# Designing a minibinder against a DUF3168 protein

The target is a DUF3168 domain-containing protein from Pseudomonadaceae. The site combines the surface of several strands with neighbouring loops, and the binder, an 81-residue miniprotein, faces it with two helices and their connecting loop.

Target sequence: MTRATDLSEAILARLAAISVANGFHTDIQSVYGFGERKPDRALPPYLLVRIDADEAIKRSCNTAQRMATYSIEGVLSRAAGLQDLQRLHHDILRSLGMGQMPIVSRQRAEWLAEESVEFDPDQNGSTARTLICTLQIHYLEEY

Starting binder: SPFDNLNYEEYRQVIYILHRRAFKILLKEENVDLQSMRELLDLIYDLYQAVEKGASKEEVQEKLRKVLEKFKEIIEALKAQ

In silico complex, binder last:
Amino acid sequence: MTRATDLSEAILARLAAISVANGFHTDIQSVYGFGERKPDRALPPYLLVRIDADEAIKRSCNTAQRMATYSIEGVLSRAAGLQDLQRLHHDILRSLGMGQMPIVSRQRAEWLAEESVEFDPDQNGSTARTLICTLQIHYLEEY
Amino acid sequence: SPFDNLNYEEYRQVIYILHRRAFKILLKEENVDLQSMRELLDLIYDLYQAVEKGASKEEVQEKLRKVLEKFKEIIEALKAQ
Repeated sequence: MTRATDLSEAILARLAAISVANGFHTDIQSVYGFGERKPDRALPPYLLVRIDADEAIKRSCNTAQRMATYSIEGVLSRAAGLQDLQRLHHDILRSLGMGQMPIVSRQRAEWLAEESVEFDPDQNGSTARTLICTLQIHYLEEY
Repeated sequence: SPFDNLNYEEYRQVIYILHRRAFKILLKEENVDLQSMRELLDLIYDLYQAVEKGASKEEVQEKLRKVLEKFKEIIEALKAQ
């Protein structure tokens, strides 16, 4: 078990809990991440999660401060409006504890130092409404 | 101690603040001892677990004391640089 794998598991679990029943705006149907293959006809709303980078910021002895960059793509039906994408973005950030509660767990990590969102980045011929949310999370890894 | 009469919700808020302060140090202080910061975060996690399990007030206060002592140690080490 590593801190990086604990963080990845926590992110997927929190995103999977996004639902109206849990007090969010969006009922997420599925979350696909880290080499999972999305079915050809996955039902919106769904999330696609990947790690874009993981970089050492500082090192000392057997400990490193690392920064992991995650991309979360949210997919809604073509009937969705911009406000639905904005609600999904808000749900994603709230699920991960940004601005509310830290992820205080065995990861010993969490600071969303930077984030951004891009709405409908690939528009021509799209059959869906999408966002891409980019997050930077710091954590301490042990070796 | 200002922490003698906290309920569990108030302890959770203190834990949140301490966790955020620890990461602010990591973001701002290039020369902080990372092993000390790892130990601090371990102590904060132990305190968090005690609060979530509803541990006795005496146990929670002792774990908080350890967190605050480690914070003080780290701050003093940074000032000596």

The target's strands present Lys58, Ser60, Gln65, Trp111, His138 and Leu140, while a loop supplies Met101, Pro102 and Arg108. All structures here are models, and every effect on binding is predicted from them rather than measured. Each step starts from the running best, and its substitutions are carried forward only if the prediction improves.

## Step 1: leucine 34 to glutamine

Problem: The binder's Leu34, in helix 2, nestles among target Lys58, Arg59, Ser60, Thr63, Ala64 and Gln65. What happens with glutamine here?

Solution: Predicted affinity decreases sharply, so leucine stays. The variant cannot be placed reliably on the target, leaving its contacts unknown. A polar amide is probably costly to bury in this niche.

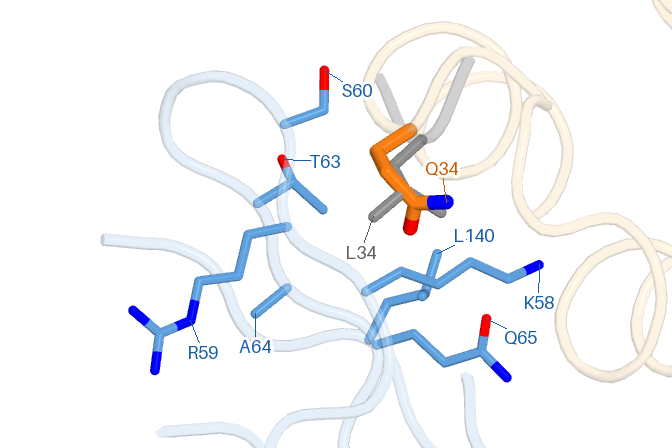
Leucine 34 to glutamine, overlaid on the earlier pose near target Lys58, Ser60 and Gln65, with the old side chain gray, the new one orange and target residues blue. Here and below, any dashes link polar atoms that lie close in one sampled model; the description keeps to bonds found in a majority of the models.

## Step 2: leucine 27 to methionine

Problem: In binder helix 1, Leu27 rests against target His138. How does methionine compare?

Solution: The substitution is predicted to be tolerated, without a gain, and is not kept. Met27 only grazes target Lys58, Gln65 and His138. A flexible hydrophobic chain of similar volume seems an adequate stand-in.

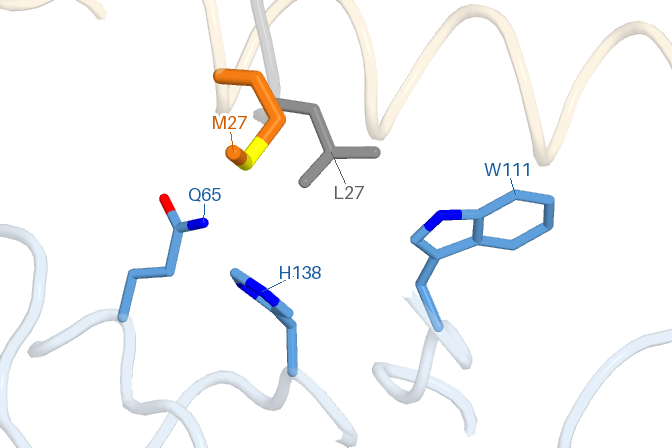
Leucine 27 to methionine, beside target Gln65, Trp111 and His138.

## Step 3: phenylalanine 23 to alanine

Problem: The binder's Phe23, also in helix 1, lies against target Ala109, Trp111 and His138. What does trimming it to alanine do?

Solution: Predicted affinity is about unchanged, and the running best stands. Ala23 just brushes target Glu110, while binder Arg20 and Leu27 lose their packing. The phenyl ring apparently contributes little overall, despite its contacts.

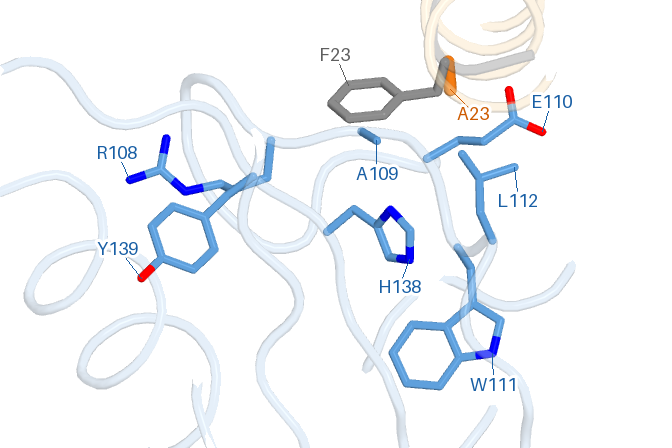
Phenylalanine 23 to alanine, near target Ala109, Glu110, Trp111 and His138.

## Step 4: phenylalanine 23 to tryptophan

Problem: What if the same binder ring, next to target Ala109, Trp111 and His138, becomes tryptophan?

Solution: Predicted affinity increases, and Trp23 enters the running best. It still meets target Trp111 and His138, and trades Ala109 for Gln65, Glu110, Tyr139 and Leu140. The larger indole probably covers strand surface that phenylalanine cannot span.

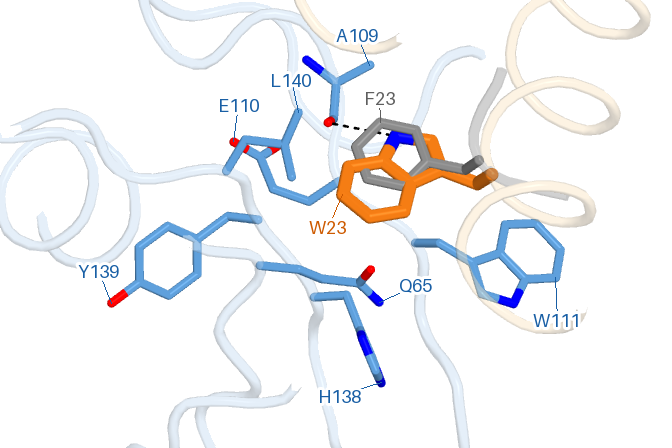
Phenylalanine 23 to tryptophan, among target Trp111, His138, Tyr139 and Leu140.

## Step 5: arginine 21 to alanine and leucine 26 to isoleucine

Problem: In binder helix 1, Arg21 has no lasting target contact. Leu26 touches target Gln65 and Leu140, and its backbone hydrogen-bonds to Lys58. How do alanine and isoleucine fare in their places?

Solution: The pair is predicted to be helpful, and both are kept. Ala21 stays clear of the target and Ile26 has the same partners as leucine, while binder Leu34 gains a backbone hydrogen bond to target Ser60. The fit may shift subtly, but neither substitution can be credited alone.

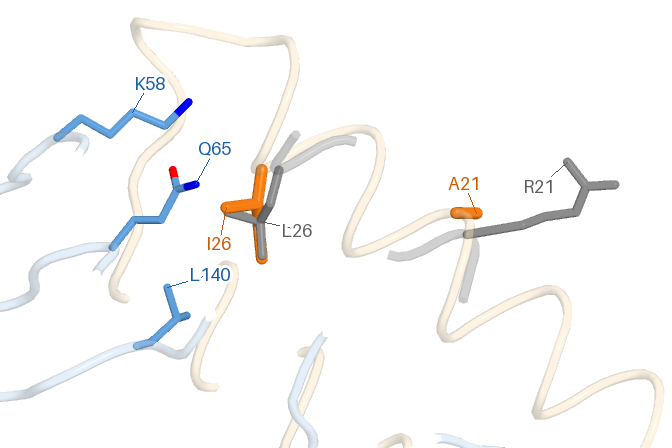
Arginine 21 to alanine and leucine 26 to isoleucine, with target Lys58, Gln65 and Leu140.

## Step 6: lysine 53 to glutamate

Problem: Lys53, in binder helix 2, has no regular partner on the target. What does reversing its charge do?

Solution: Glutamate is predicted to be harmless but brings no benefit, so it is dropped. It also finds no partner, which probably explains the indifference.

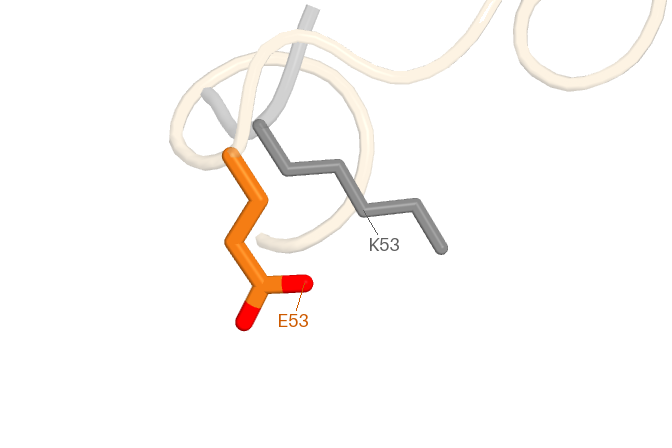
Lysine 53 to glutamate, with no target residue near enough to draw.

## Step 7: tryptophan 23 to phenylalanine and isoleucine 26 to leucine

Problem: Binder Trp23 now covers target Glu110, Trp111 and His138 through Leu140, while Ile26 meets target Lys58, Gln65 and Leu140. What follows from restoring both original residues?

Solution: The variant is predicted to bind far worse and is discarded. Phe23 reaches only target Trp111 and His138, neither position touches Leu140, and binder Leu34 loses its bond to target Ser60. Reduced coverage of the strands is a likely cause.

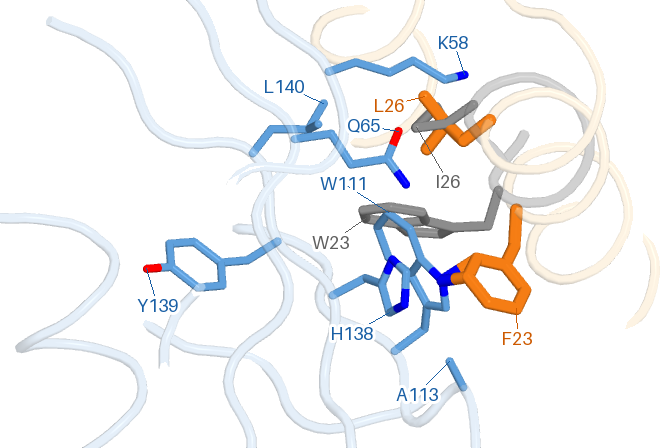
Tryptophan 23 to phenylalanine and isoleucine 26 to leucine, near target Gln65, Trp111, His138 and Leu140.

## Step 8: isoleucine 26 to phenylalanine and aspartate 33 to histidine

Problem: Binder Ile26 sits against target Gln65 and Leu140, and Asp33, in the binder's loop, skims target Ser60. What do phenylalanine and histidine bring?

Solution: Predicted affinity decreases, and neither is kept. Phe26 retains isoleucine's partners, His33 has no persistent contact, and binder Leu34 loses target Ala64 and the Ser60 hydrogen bond. Either substitution might unsettle the seating of Leu34.

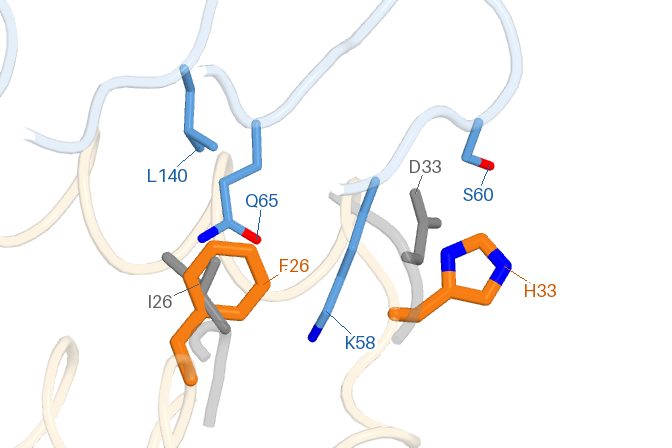
Isoleucine 26 to phenylalanine and aspartate 33 to histidine, with target Lys58, Ser60, Gln65 and Leu140.

## Step 9: arginine 38 to alanine

Problem: Arg38, in binder helix 2, contacts target Arg108, Leu140 and Glu142, with its charge close to target Arg3 and Arg108. How does alanine compare?

Solution: It is predicted to be advantageous and joins the running best. Ala38 makes only glancing contacts, while binder Leu41 and Tyr45 settle against target Arg108. Relief of repulsion between positive charges probably outweighs the lost packing.

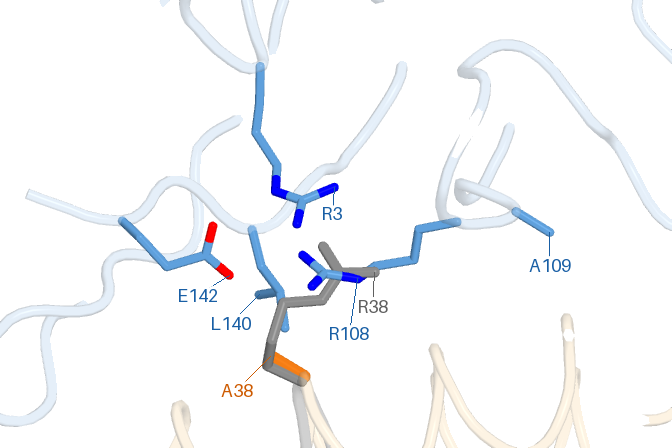
Arginine 38 to alanine, near target Arg3, Arg108, Leu140 and Glu142.

## Step 10: tryptophan 23 to phenylalanine and leucine 27 to isoleucine

Problem: Binder Trp23 and Leu27 share target Trp111 and His138, with the indole extending to Tyr139 and Leu140. What happens with phenylalanine and isoleucine?

Solution: Together they are predicted to be harmful and are set aside. Phe23 gains target Ala109 but misses Tyr139 and Leu140, Ile27 makes only faint contacts, and the hydrogen bonds to target Ser60 disappear. Looser packing at either position could be responsible.

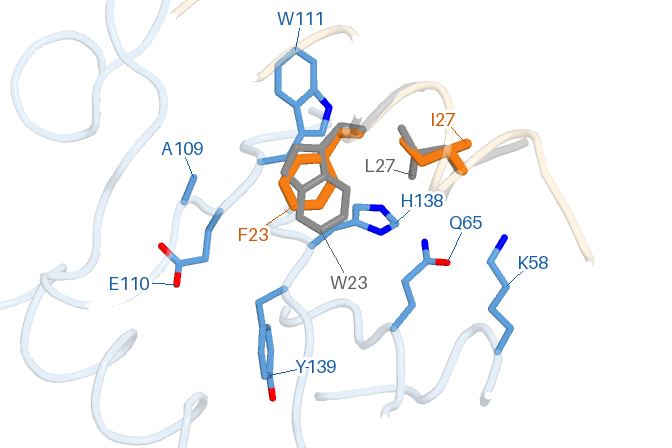
Tryptophan 23 to phenylalanine and leucine 27 to isoleucine, beside target Trp111, His138 and Tyr139.

## Step 11: leucine 34 to serine and tyrosine 48 to leucine

Problem: In binder helix 2, Leu34 fills the niche around target Lys58 and Gln65, and Tyr48 leans on target Met101. How do serine and leucine perform?

Solution: Predicted affinity decreases greatly, leaving the running best unchanged. Leu48 still meets target Met101. Ser34 keeps the backbone bond to target Ser60 but packs only against Thr63, making the vacated niche the likelier cause.

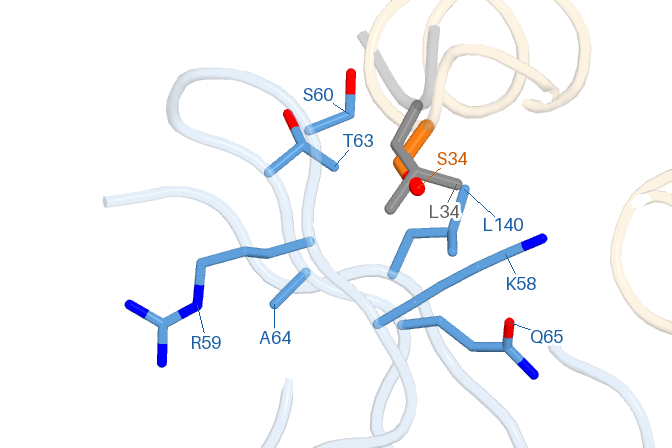
Leucine 34 to serine, among target Lys58, Ser60, Thr63 and Gln65.

## Step 12: isoleucine 26 to glutamate and valine 32 to serine

Problem: Binder Ile26 lies by target Lys58, Gln65 and Leu140, while Val32, in the binder's loop, lightly touches target Ser60. What is the effect of glutamate and serine?

Solution: The pair is predicted to be very damaging and is rejected. Glu26 forms a salt bridge with target Lys58 but loses Leu140, Ser32 grazes Lys58, and the bonds to target Ser60 vanish. The salt bridge seemingly cannot repay these losses, though each substitution's share is unknown.

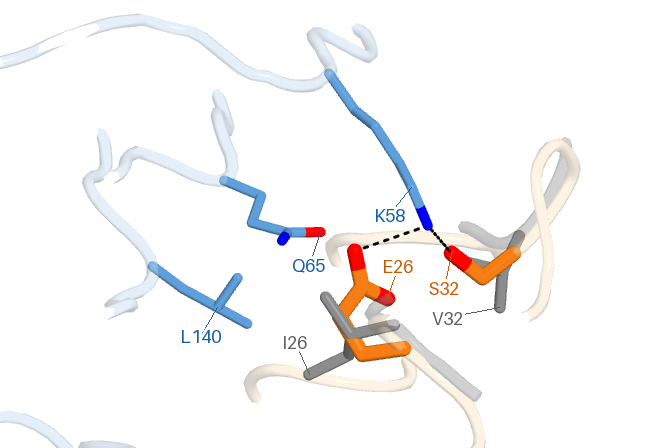
Isoleucine 26 to glutamate and valine 32 to serine, with target Lys58, Gln65 and Leu140.

## Step 13: tryptophan 23 to tyrosine

Problem: Binder Trp23 spans target Glu110, Trp111 and His138 through Leu140. How does tyrosine compare?

Solution: This variant is predicted to bind worse, so tryptophan remains. Tyr23 adds a hydrogen bond to the backbone of target His138 but gives up Tyr139 and Leu140. Broad coverage appears to matter more than that bond.

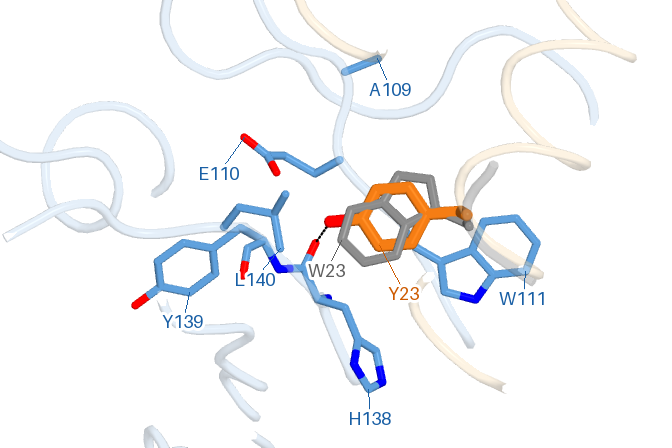
Tryptophan 23 to tyrosine, near target Trp111, His138, Tyr139 and Leu140.

## Step 14: leucine 34 to serine

Problem: Binder Leu34 contacts target Lys58 through Ser60 and Thr63 through Gln65. What does serine do on its own?

Solution: Predicted affinity decreases steeply, and leucine is retained. Ser34 preserves the backbone bond but touches only target Ser60 and Thr63. This substitution is enough to account for a loss like that in step 11, probably by removing buried hydrophobic surface.

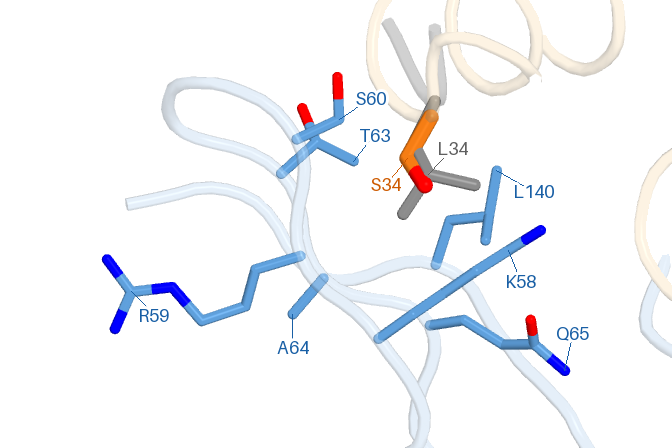
Leucine 34 to serine, beside target Lys58, Ser60, Thr63 and Gln65.

## Step 15: tryptophan 23 to arginine

Problem: The partners of binder Trp23 include the target's acidic Glu110 and aromatic Trp111 and His138. How does arginine fare among them?

Solution: It is predicted to be severely harmful and is not adopted. Arg23 contacts only target Trp111, which binder Arg20 and Leu27 no longer pack against. A flexible, charged chain is probably a poor replacement for the broad, rigid indole.

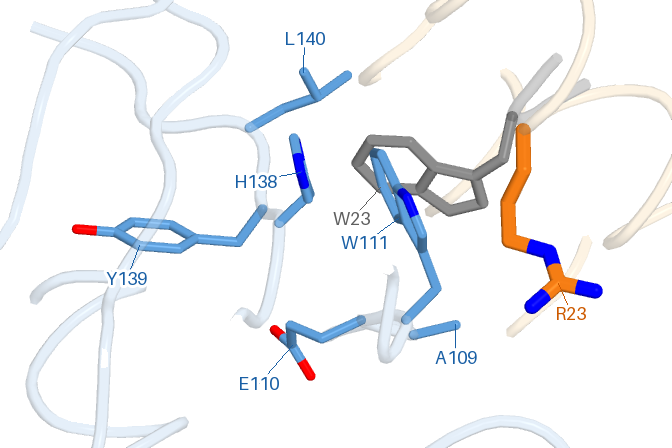
Tryptophan 23 to arginine, with target Glu110, Trp111 and His138.

## Step 16: leucine 27 to proline

Problem: Binder Leu27, late in helix 1, rests on target Trp111 and His138. What does proline do here?

Solution: The design is predicted to bind much worse, so leucine stays. Pro27 merely brushes target Lys58 and Gln65. Besides losing the aromatic partners, proline lacks a backbone amide hydrogen and may strain the helix.

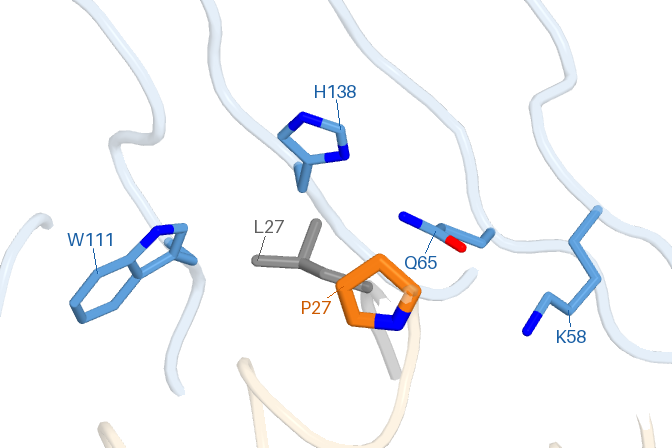
Leucine 27 to proline, near target Lys58, Gln65, Trp111 and His138.

## Step 17: leucine 27 to valine

Problem: What if binder Leu27, against target Trp111 and His138, becomes valine?

Solution: Predicted affinity decreases, and the running best holds. Val27 keeps target Trp111 but loses His138. Since methionine is tolerated in an earlier design, valine's shortness or its weaker preference for helices may be responsible.

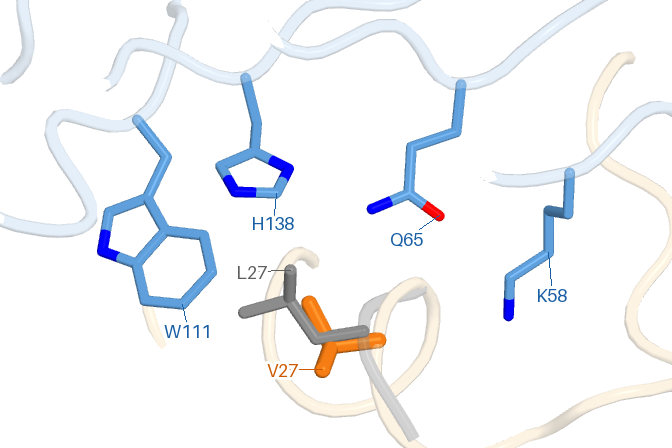
Leucine 27 to valine, beside target Lys58, Gln65, Trp111 and His138.

## The resulting design

The overall best carries arginine 21 to alanine, phenylalanine 23 to tryptophan, leucine 26 to isoleucine and arginine 38 to alanine. It is predicted to bind far better than the start, with a confidently modelled interface.

Final binder: SPFDNLNYEEYRQVIYILHRAAWKIILKEENVDLQSMAELLDLIYDLYQAVEKGASKEEVQEKLRKVLEKFKEIIEALKAQ

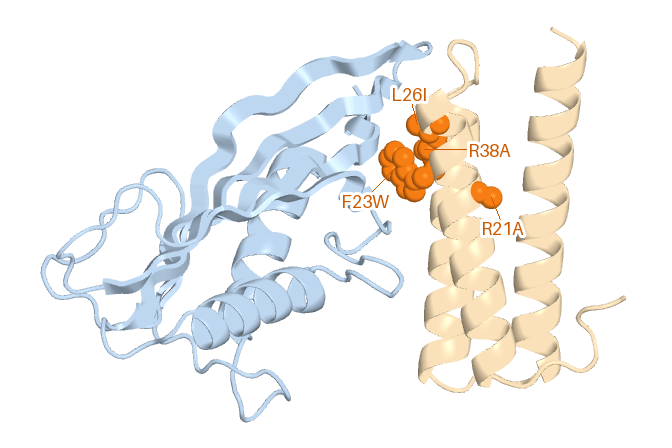
The final complex, with the target pale blue, the binder pale orange and side chains that differ from the start as orange spheres.

## What this target wants

The predictions favor hydrophobic coverage of the target's strands from binder positions 23, 26, 27 and 34. Position 23 does best with tryptophan, stretching from target Trp111 to Leu140, and position 34 with leucine, filling the niche by target Ser60 and Gln65. Position 27 suits a longer nonpolar chain such as leucine or methionine. Isoleucine is favored at 26, although it is never tested alone, and alanine is preferred to arginine at 38, near target Arg3 and Arg108.

In the final model, binder Ile15, Tyr16, His19, Leu41, Tyr45 and Tyr48 line the target's loop, and binder Asp42 forms a salt bridge with target Arg108, but their individual contributions are untested.

The predictions argue against polar residues at binder position 34, smaller rings or arginine at 23, and proline or valine at 27. They also discourage giving up nonpolar packing on these strands in exchange for a new hydrogen bond or salt bridge.